# Nanobody design against a Staphylococcus hyicus sensor histidine kinase

Target, the kinase or one domain of it: MNALDYELELESYVINDFVQEQFMSYFNQFHEKGMVVTFHMPTSYRAFIHHESMIRVLDNVTQNSLRYGNNIVNVSIQELQDDLIVCIQNDTMLDLRTEQLSHLFERSYTLDESRTQQQTGVGLYIVKTLMLRQQGDASIQFNQPMFEMRLTLKRDTACVT

Starting nanobody, with each chain numbered sequentially: QVQLQESGGGLVQAGGSLRLSCAASGGTSSIRTMAWFRQAPGKAREFAAGIVLSDGSTDYEDSVKGRFTISRDNAKNTMYLQMNSLKPEDTAVYYCAATGFRITGRLDSGRLYYYWGKGTQVTVSS

A model of the two together, with the target as the first chain:
Amino acid sequence: MNALDYELELESYVINDFVQEQFMSYFNQFHEKGMVVTFHMPTSYRAFIHHESMIRVLDNVTQNSLRYGNNIVNVSIQELQDDLIVCIQNDTMLDLRTEQLSHLFERSYTLDESRTQQQTGVGLYIVKTLMLRQQGDASIQFNQPMFEMRLTLKRDTACVT
Amino acid sequence: QVQLQESGGGLVQAGGSLRLSCAASGGTSSIRTMAWFRQAPGKAREFAAGIVLSDGSTDYEDSVKGRFTISRDNAKNTMYLQMNSLKPEDTAVYYCAATGFRITGRLDSGRLYYYWGKGTQVTVSS
């Protein structure tokens, strides 16, 4: 039995602040590429996450938006009963077919069709893996030209007593 | 690159008025939203007022609504905060902040603002 069989320890965070801070660290890179990041978060939510894993997840998702996005990134949070869905959406010049979407979380798959330098096959695979270990999920919707990463998290609905 | 310089702070009696200014320089074409935050002694920094530059829409913290007015003169790259009916509770260092992020909700999260000024002191005596 190895240590990889255990689930990650989760703690409650205000997920809005967490997501905003992660995108702030990339502000200059988005600006230099002429991309506009839009936040639509009128309500604050708390979610159960593993801090280090969620940083790694958001780093990978943000880098994908920066690499493959064209003009815009939209960041929002939706509630669905006991879940929260962090939605990170960018436009893209890529023409993704339905069969490609089913492979995007595979270990060696990459959106970079050139495969000339710095090829890794692991970015979105890592996102899926770490989200599952946090008792959440990751999924993709593509409605051309909009690519949307959906990160499902367990909502902390505890009220102040 | 973007630099923000506050001015207009000082000492004023309760019920009085002050007008704060924030002059922006550098790559100011990248700025989409500006705001005033304030920090009273021993307290966390809090949002006071914000303005979206493209359409002039504003957001205010409840405690200052109706007393403070945020505005911008695009020709001068300067944002203003007109503060009327000042109370001792308004005593704080006031910070100008700016961001290139587009925000389509409340403007009150300091985590959205990349550029910050050094602050100007406002003291309201009783």
């Amino acid at each position: 039995m190895n240590a990889l069989d255990y689930e990650l320890e989760l703690e409650s965070y205000v997920i809005n602040d967490f997501v905003q801070e992660q995108f702030m660290s990339y502000f200059n890179q988005f600006h230099e590429k002429g991309m506009v990041v839009t936040f639509h978060m009128p309500t604050s939510y708390r979610a159960f996450i593993h801090h280090e894993s969620m940083i790694r997840v958001l780093d990978n998702v943000t880098q994908n938006s920066l690499r493959y996005g064209n003009n815009i990134v939209n960041v929002s949070i939706q509630e669905l009963q006991d879940d929260l869905i962090v939605c990170i959406q960018n436009d893209t010049m890529l023409d993704l077919r339905t069969e490609q979407l089913s492979h995007l979380f595979e270990r060696s798959y990459t959106l970079d069709e050139s495969r000339t330098q710095q090829q890794t096959g692991v970015g979105l695979y890592i996102v899926k893996t770490l989200m599952l270990r946090q008792q959440g999920d990751a999924s993709i919707q593509f409605n051309q030209p909009m690519f949307e990463m959906r990160l499902t998290l367990k909502r902390d609905t505890a009220c102040v007593t | 690159q973007v630099q923000l310089q506050e001015s207009g702070g000082g000492l004023v009696q309760a019920g009085g008025s002050l007008r704060l200014s924030c002059a922006a320089s550098g790559g100011t074409s990248s700025i989409r939203t500006m705001a005033w935050f304030r920090q009273a002694p021993g307290k966390a920094r809090e949002f006071a007022a914000g303005i979206v530059l493209s359409d002039g829409s504003t957001d205010y913290e409840d405690s200052v609504k109706g007393r403070f007015t945020i505005s911008r003169d695009n020709a001068k790259n300067t944002m203003y905060l007109q503060m009327n009916s000042l109370k001792p509770e308004d005593t704080a260092v006031y910070y100008c902040a700016a961001t290139g992020f587009r925000i389509t909700g409340r403007l009150d999260s300091g985590r959205l603002y990349y550029y910050w000024g050094k602050g100007t002191q406002v003291t309201v005596s009783s």

Every structure and binding outcome here is a computed prediction, and nothing has been measured.

## 1. Threonine 104 to asparagine, tyrosine 114 to isoleucine

Is this candidate predicted to bind more tightly or more loosely than the starting nanobody? Neither, so the start remains the working design.

In the binder's CDR3 loop, Asn104 keeps the backbone pairing with target Phe39 but loses threonine's other hydrogen bonds, to Phe39 and His40. Ile114 retains target Phe27 while giving up Met24 and a hydrogen bond to Asn28. Binder Tyr115 also leaves Phe27. A new contact between binder Phe101 and target Phe23 may compensate.

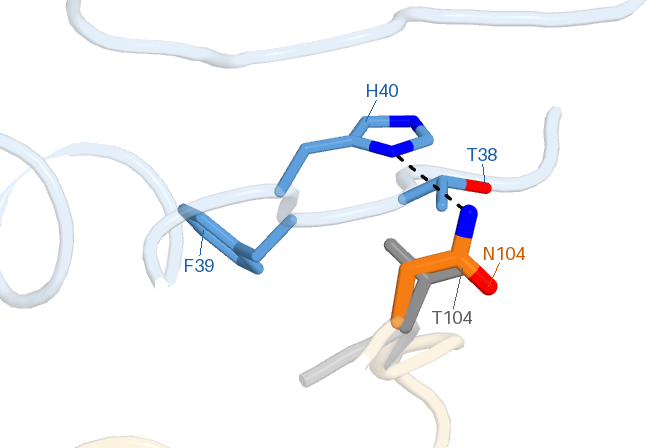
Threonine 104 to asparagine beside target Thr38, Phe39 and His40, with the old side chain gray, the new one orange and the target blue. These views use one predicted model apiece and draw its polar contacts as dashes; the text follows the consensus of the predictions, so the two can differ.

## 2. Tyrosine 113 to glutamine, tyrosine 115 to valine

Would these substitutions be a gain or a loss for predicted binding? A large loss, and neither is kept.

In the working design, CDR3's Tyr113 only grazes target Met24, while Tyr115 rests against target Phe27. The candidate has no reliable placement on the target. Either ring may provide packing or support the loop, but the pair cannot be separated.

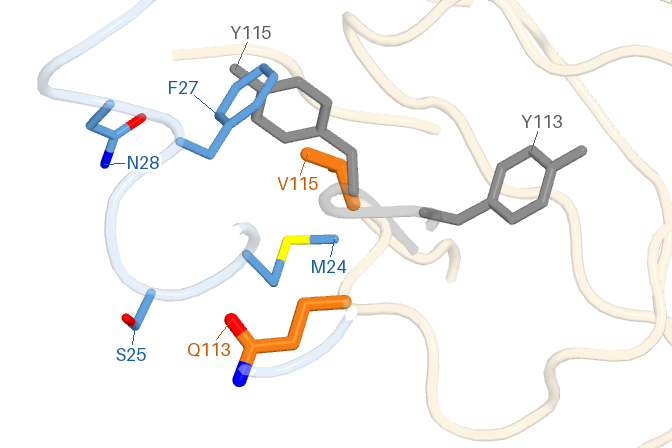
Tyrosine 113 to glutamine and tyrosine 115 to valine, overlaid on the earlier pose near target Met24, Phe27 and Asn28.

## 3. Arginine 111 to tyrosine, leucine 112 to threonine

What effect does this pair have on modelled binding? A strongly unfavourable one, so the working design stands.

CDR3's Arg111 forms salt bridges with target Asp17 and Glu21. Tyrosine reaches both, and Gln20 too, but has no positive charge. Thr112 meets target Gln20 and Phe39 as leucine does, with less greasy surface. Lost charge pairing, poorer packing or both could be responsible.

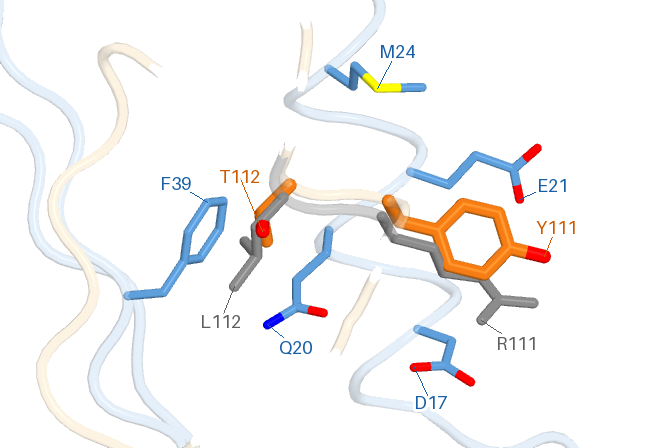
Arginine 111 to tyrosine and leucine 112 to threonine, with target Asp17, Gln20, Glu21 and Phe39.

## 4. Serine 30 to glycine

What is the predicted verdict on this substitution? About neutral, and serine stays.

Ser30, in the binder's CDR1, lies against target His31, which glycine scarcely reaches. That small contact appears to contribute little.

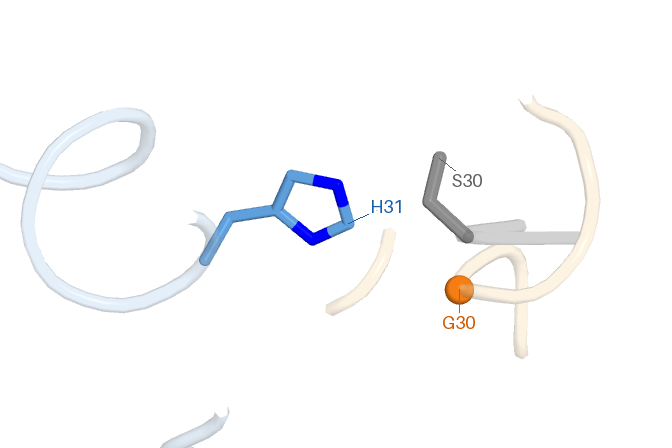
Serine 30 to glycine beside target His31.

## 5. Arginine 102 to phenylalanine

Should this candidate bind more tightly or more loosely than the working design? Far more loosely, by prediction, and it is dropped.

CDR3's Arg102 pairs its backbone with target Val37 and Phe39, as neighbouring strands do in a sheet, and leans on Thr38. With phenylalanine, no dependable binding arrangement emerges. A rigid ring may fit poorly where a flexible arginine can bend away.

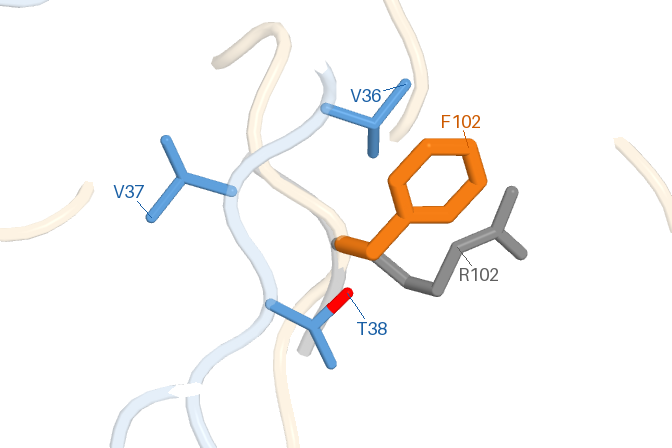
Arginine 102 to phenylalanine, overlaid on the earlier pose by target Val36, Val37 and Thr38.

## 6. Arginine 32 to glutamine, arginine 102 to alanine

Does predicted binding gain or lose from this pair? It loses heavily, and the working design is unchanged.

CDR1's Arg32 ordinarily lies against target Val36, next to the strand residues that binder Arg102 engages. With both arginines shortened and uncharged, the model cannot place the nanobody with confidence. This candidate alone does not show which substitution matters.

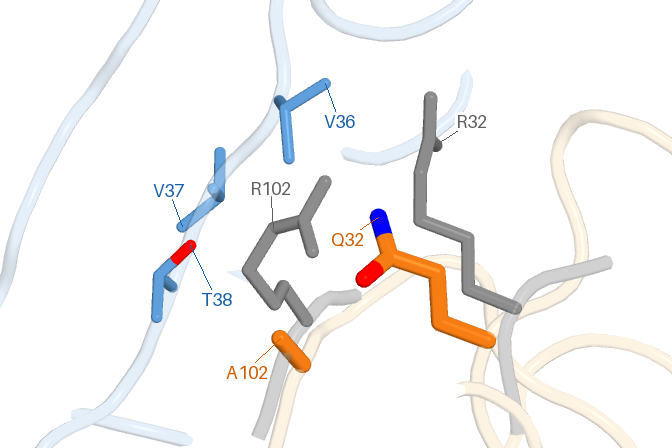
Arginine 32 to glutamine and arginine 102 to alanine, with target Val36, Val37 and Thr38.

## 7. Arginine 102 to alanine

How does this substitution alone affect modelled binding? Favourably, and the candidate becomes the working design.

Ala102 preserves the backbone hydrogen bonds to target Val37 and Phe39 and still touches Thr38. The contacts do not explain the gain, though a compact side chain may sit more easily here. The comparison also implicates the loss of binder Arg32 in the previous candidate's decline.

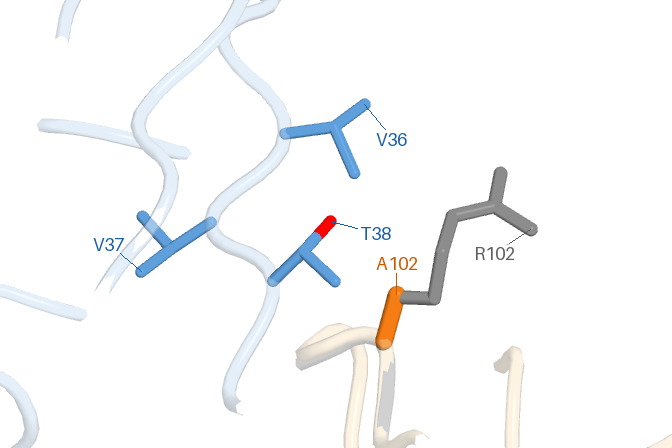
Arginine 102 to alanine against target Val36, Val37 and Thr38.

## 8. Glycine 100 to tyrosine, glycine 110 to isoleucine

What is the verdict on these two CDR3 substitutions? They are predicted to be beneficial, and both join Ala102 in the working design.

Gly100 hardly reaches target Phe27, whereas tyrosine covers both Phe27 and His31. Position 110 makes no lasting target contact before or after. Binder Thr104 and Tyr114 lose some packing, on target His40 and Asn28 respectively. The added ring is a plausible source of the gain, but Ile110 could also help by stiffening the loop.

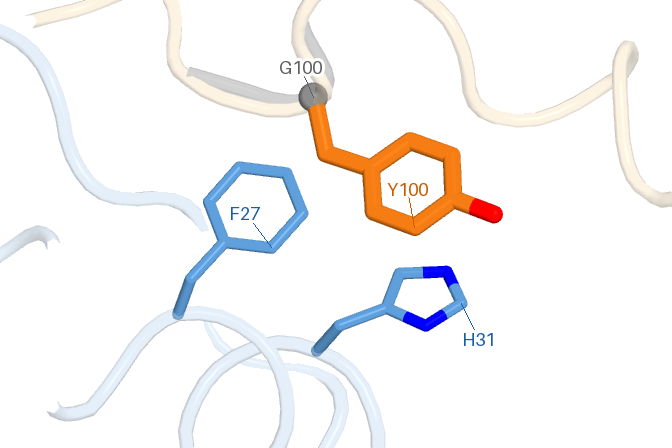
Glycine 100 to tyrosine beside target Phe27 and His31.

## 9. Serine 30 to threonine, alanine 102 to proline

Is the expected binding tighter or looser with this pair? Much looser, so neither is adopted.

Binder Ser30 now only brushes target His31, while Ala102 pairs with the target strand. The candidate finds no convincing pose. Proline lacks the backbone NH that strand pairing uses, making it the likelier cause, although Thr30 is not tested alone.

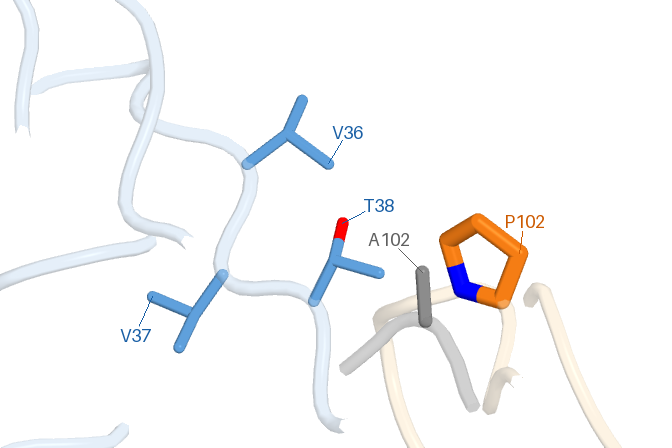
Alanine 102 to proline, overlaid on the earlier pose near target Val36, Val37 and Thr38.

## 10. Tyrosine 100 to lysine

Would this be a gain or a loss in the predictions? A large loss, and tyrosine stays.

Binder Tyr100 packs against target Phe27 and His31, but the lysine candidate cannot be positioned reliably. Since the earlier glycine allows a bound pose, missing the ring seems an incomplete explanation. A positive charge may be unwelcome against this patch.

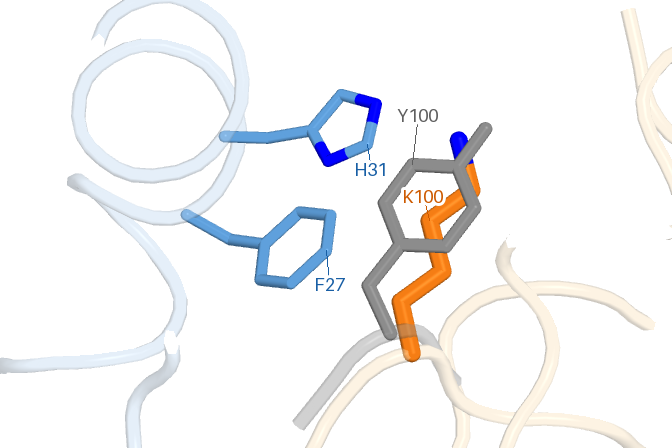
Tyrosine 100 to lysine with target Phe27 and His31.

## 11. Phenylalanine 101 to alanine, alanine 102 to tyrosine

What do these substitutions do to computed binding? They harm it severely, and both are discarded.

CDR3's Phe101 nestles among target Phe23, Met24, Phe27, Val37 and Phe39, a hydrophobic cluster that alanine could hardly fill. Tyr102 puts a ring where phenylalanine has already fared badly. Either could explain why no trustworthy complex emerges.

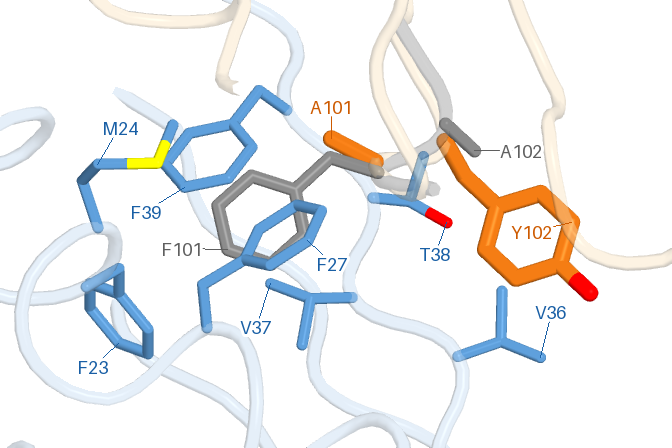
Phenylalanine 101 to alanine and alanine 102 to tyrosine, overlaid on the earlier pose by target Phe23, Met24, Phe27, Val37, Thr38 and Phe39.

## 12. Tyrosine 100 to arginine

What verdict do the predictions give here? Strongly detrimental, so the working design keeps tyrosine.

With arginine replacing the binder ring that covers target Phe27 and His31, the pose again becomes uncertain. Together with lysine, this suggests that long, positively charged side chains do not suit the site.

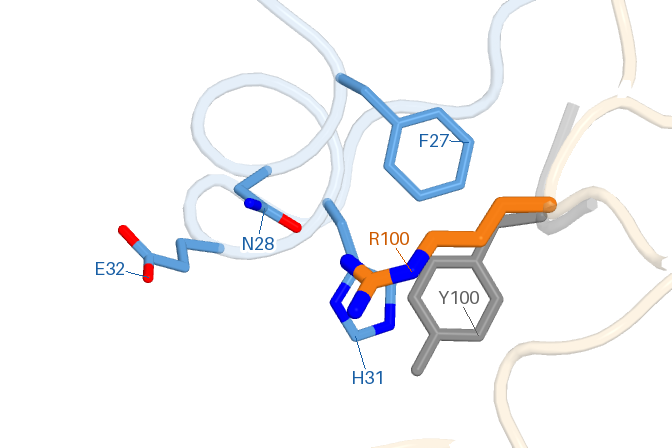
Tyrosine 100 to arginine, overlaid on the earlier pose near target Phe27, Asn28, His31 and Glu32.

## 13. Alanine 102 to valine

Is this candidate modelled as a tighter or a looser binder? Tighter, and Val102 enters the working design.

Valine keeps alanine's backbone bonds to target Val37 and Phe39 and its contact with Thr38. With the partners unchanged, the reason is uncertain. Valine's branched side chain favours a strand conformation and may pack more snugly without the bulk of a ring.

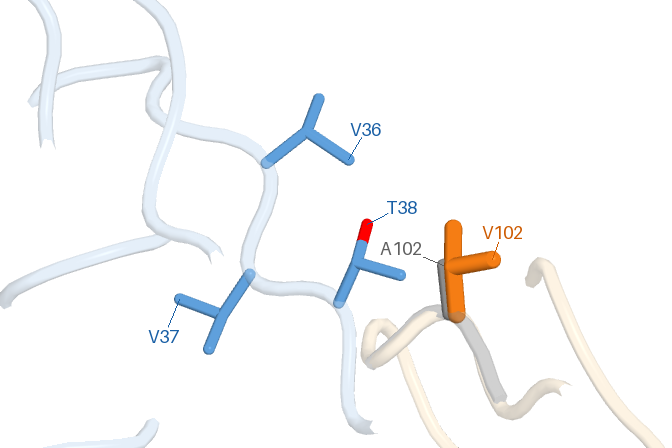
Alanine 102 to valine against target Val36, Val37 and Thr38.

## 14. Phenylalanine 101 to valine

Is this substitution a predicted gain or loss? A large loss, and phenylalanine is retained.

Binder Val101 still touches target Met24, Phe27 and Phe39 but no longer reaches Phe23 or Val37. Binder Leu112 picks up Met24, while Tyr115 slips off Phe27. Being hydrophobic is apparently not enough here, and the cluster seems to need a large side chain.

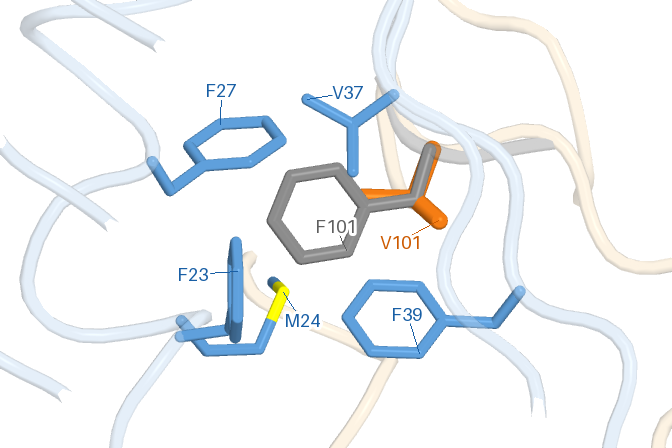
Phenylalanine 101 to valine among target Phe23, Met24, Phe27, Val37 and Phe39.

## 15. Tyrosine 100 to isoleucine

How does this substitution affect expected binding? It leaves it about the same, so tyrosine stays.

Binder Ile100 keeps target Phe27 and His31 and adds Phe30, while binder Ser30 gains a hydrogen bond to His31. These additions bring no clear benefit, but they suggest that uncharged packing at position 100 works without an aromatic ring.

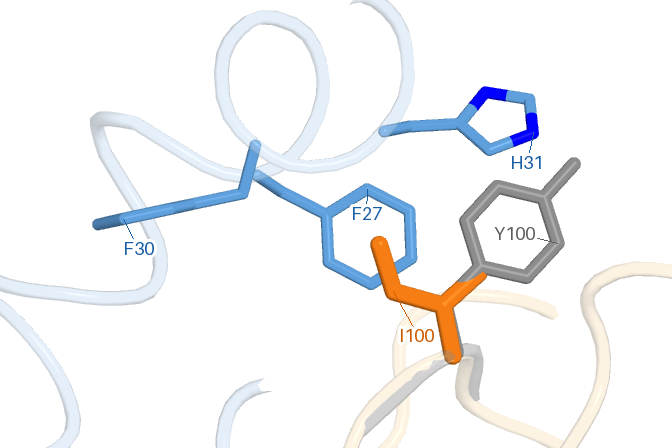
Tyrosine 100 to isoleucine with target Phe27, Phe30 and His31.

## What this target wants from a binder

The best design is candidate 13, which has a confidently modelled interface and is predicted to bind far better than the start. It carries glycine 100 to tyrosine, arginine 102 to valine and glycine 110 to isoleucine.

Its sequence: QVQLQESGGGLVQAGGSLRLSCAASGGTSSIRTMAWFRQAPGKAREFAAGIVLSDGSTDYEDSVKGRFTISRDNAKNTMYLQMNSLKPEDTAVYYCAATYFVITGRLDSIRLYYYWGKGTQVTVSS

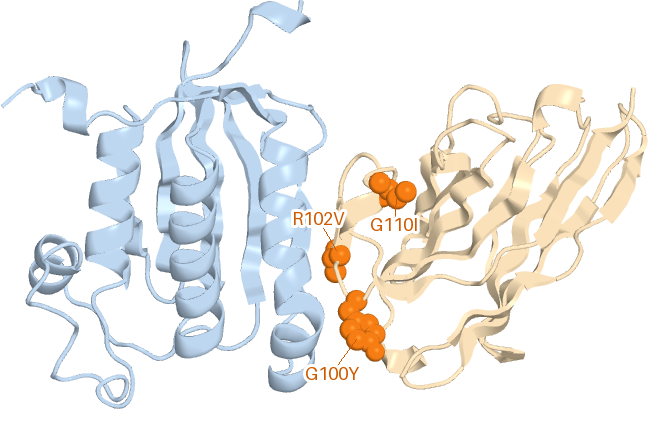
The final complex, with the target pale blue, the binder pale orange and side chains that differ from the start as orange spheres.

The predictions favour a CDR3 that pairs with the target's strand and packs against the neighbouring helix. Binder Phe101 fills the hydrophobic cluster between them, and shrinking it is costly. Position 102 does best with compact valine, followed by alanine, with its backbone bonded to target Val37 and Phe39. Position 100 suits an uncharged, bulky residue, tyrosine or isoleucine, over target Phe27 and His31.

They also favour keeping binder Arg32 on target Val36, Arg111 by the acidic Asp17 and Glu21, Leu112 on Gln20 and Phe39, and Tyr113 and Tyr115 along the helix, although these are changed only in pairs. Binder positions 30, 104 and 114 appear more tolerant. The choices to avoid are lysine or arginine at 100, a small residue at 101, and an aromatic ring or, probably, proline at 102.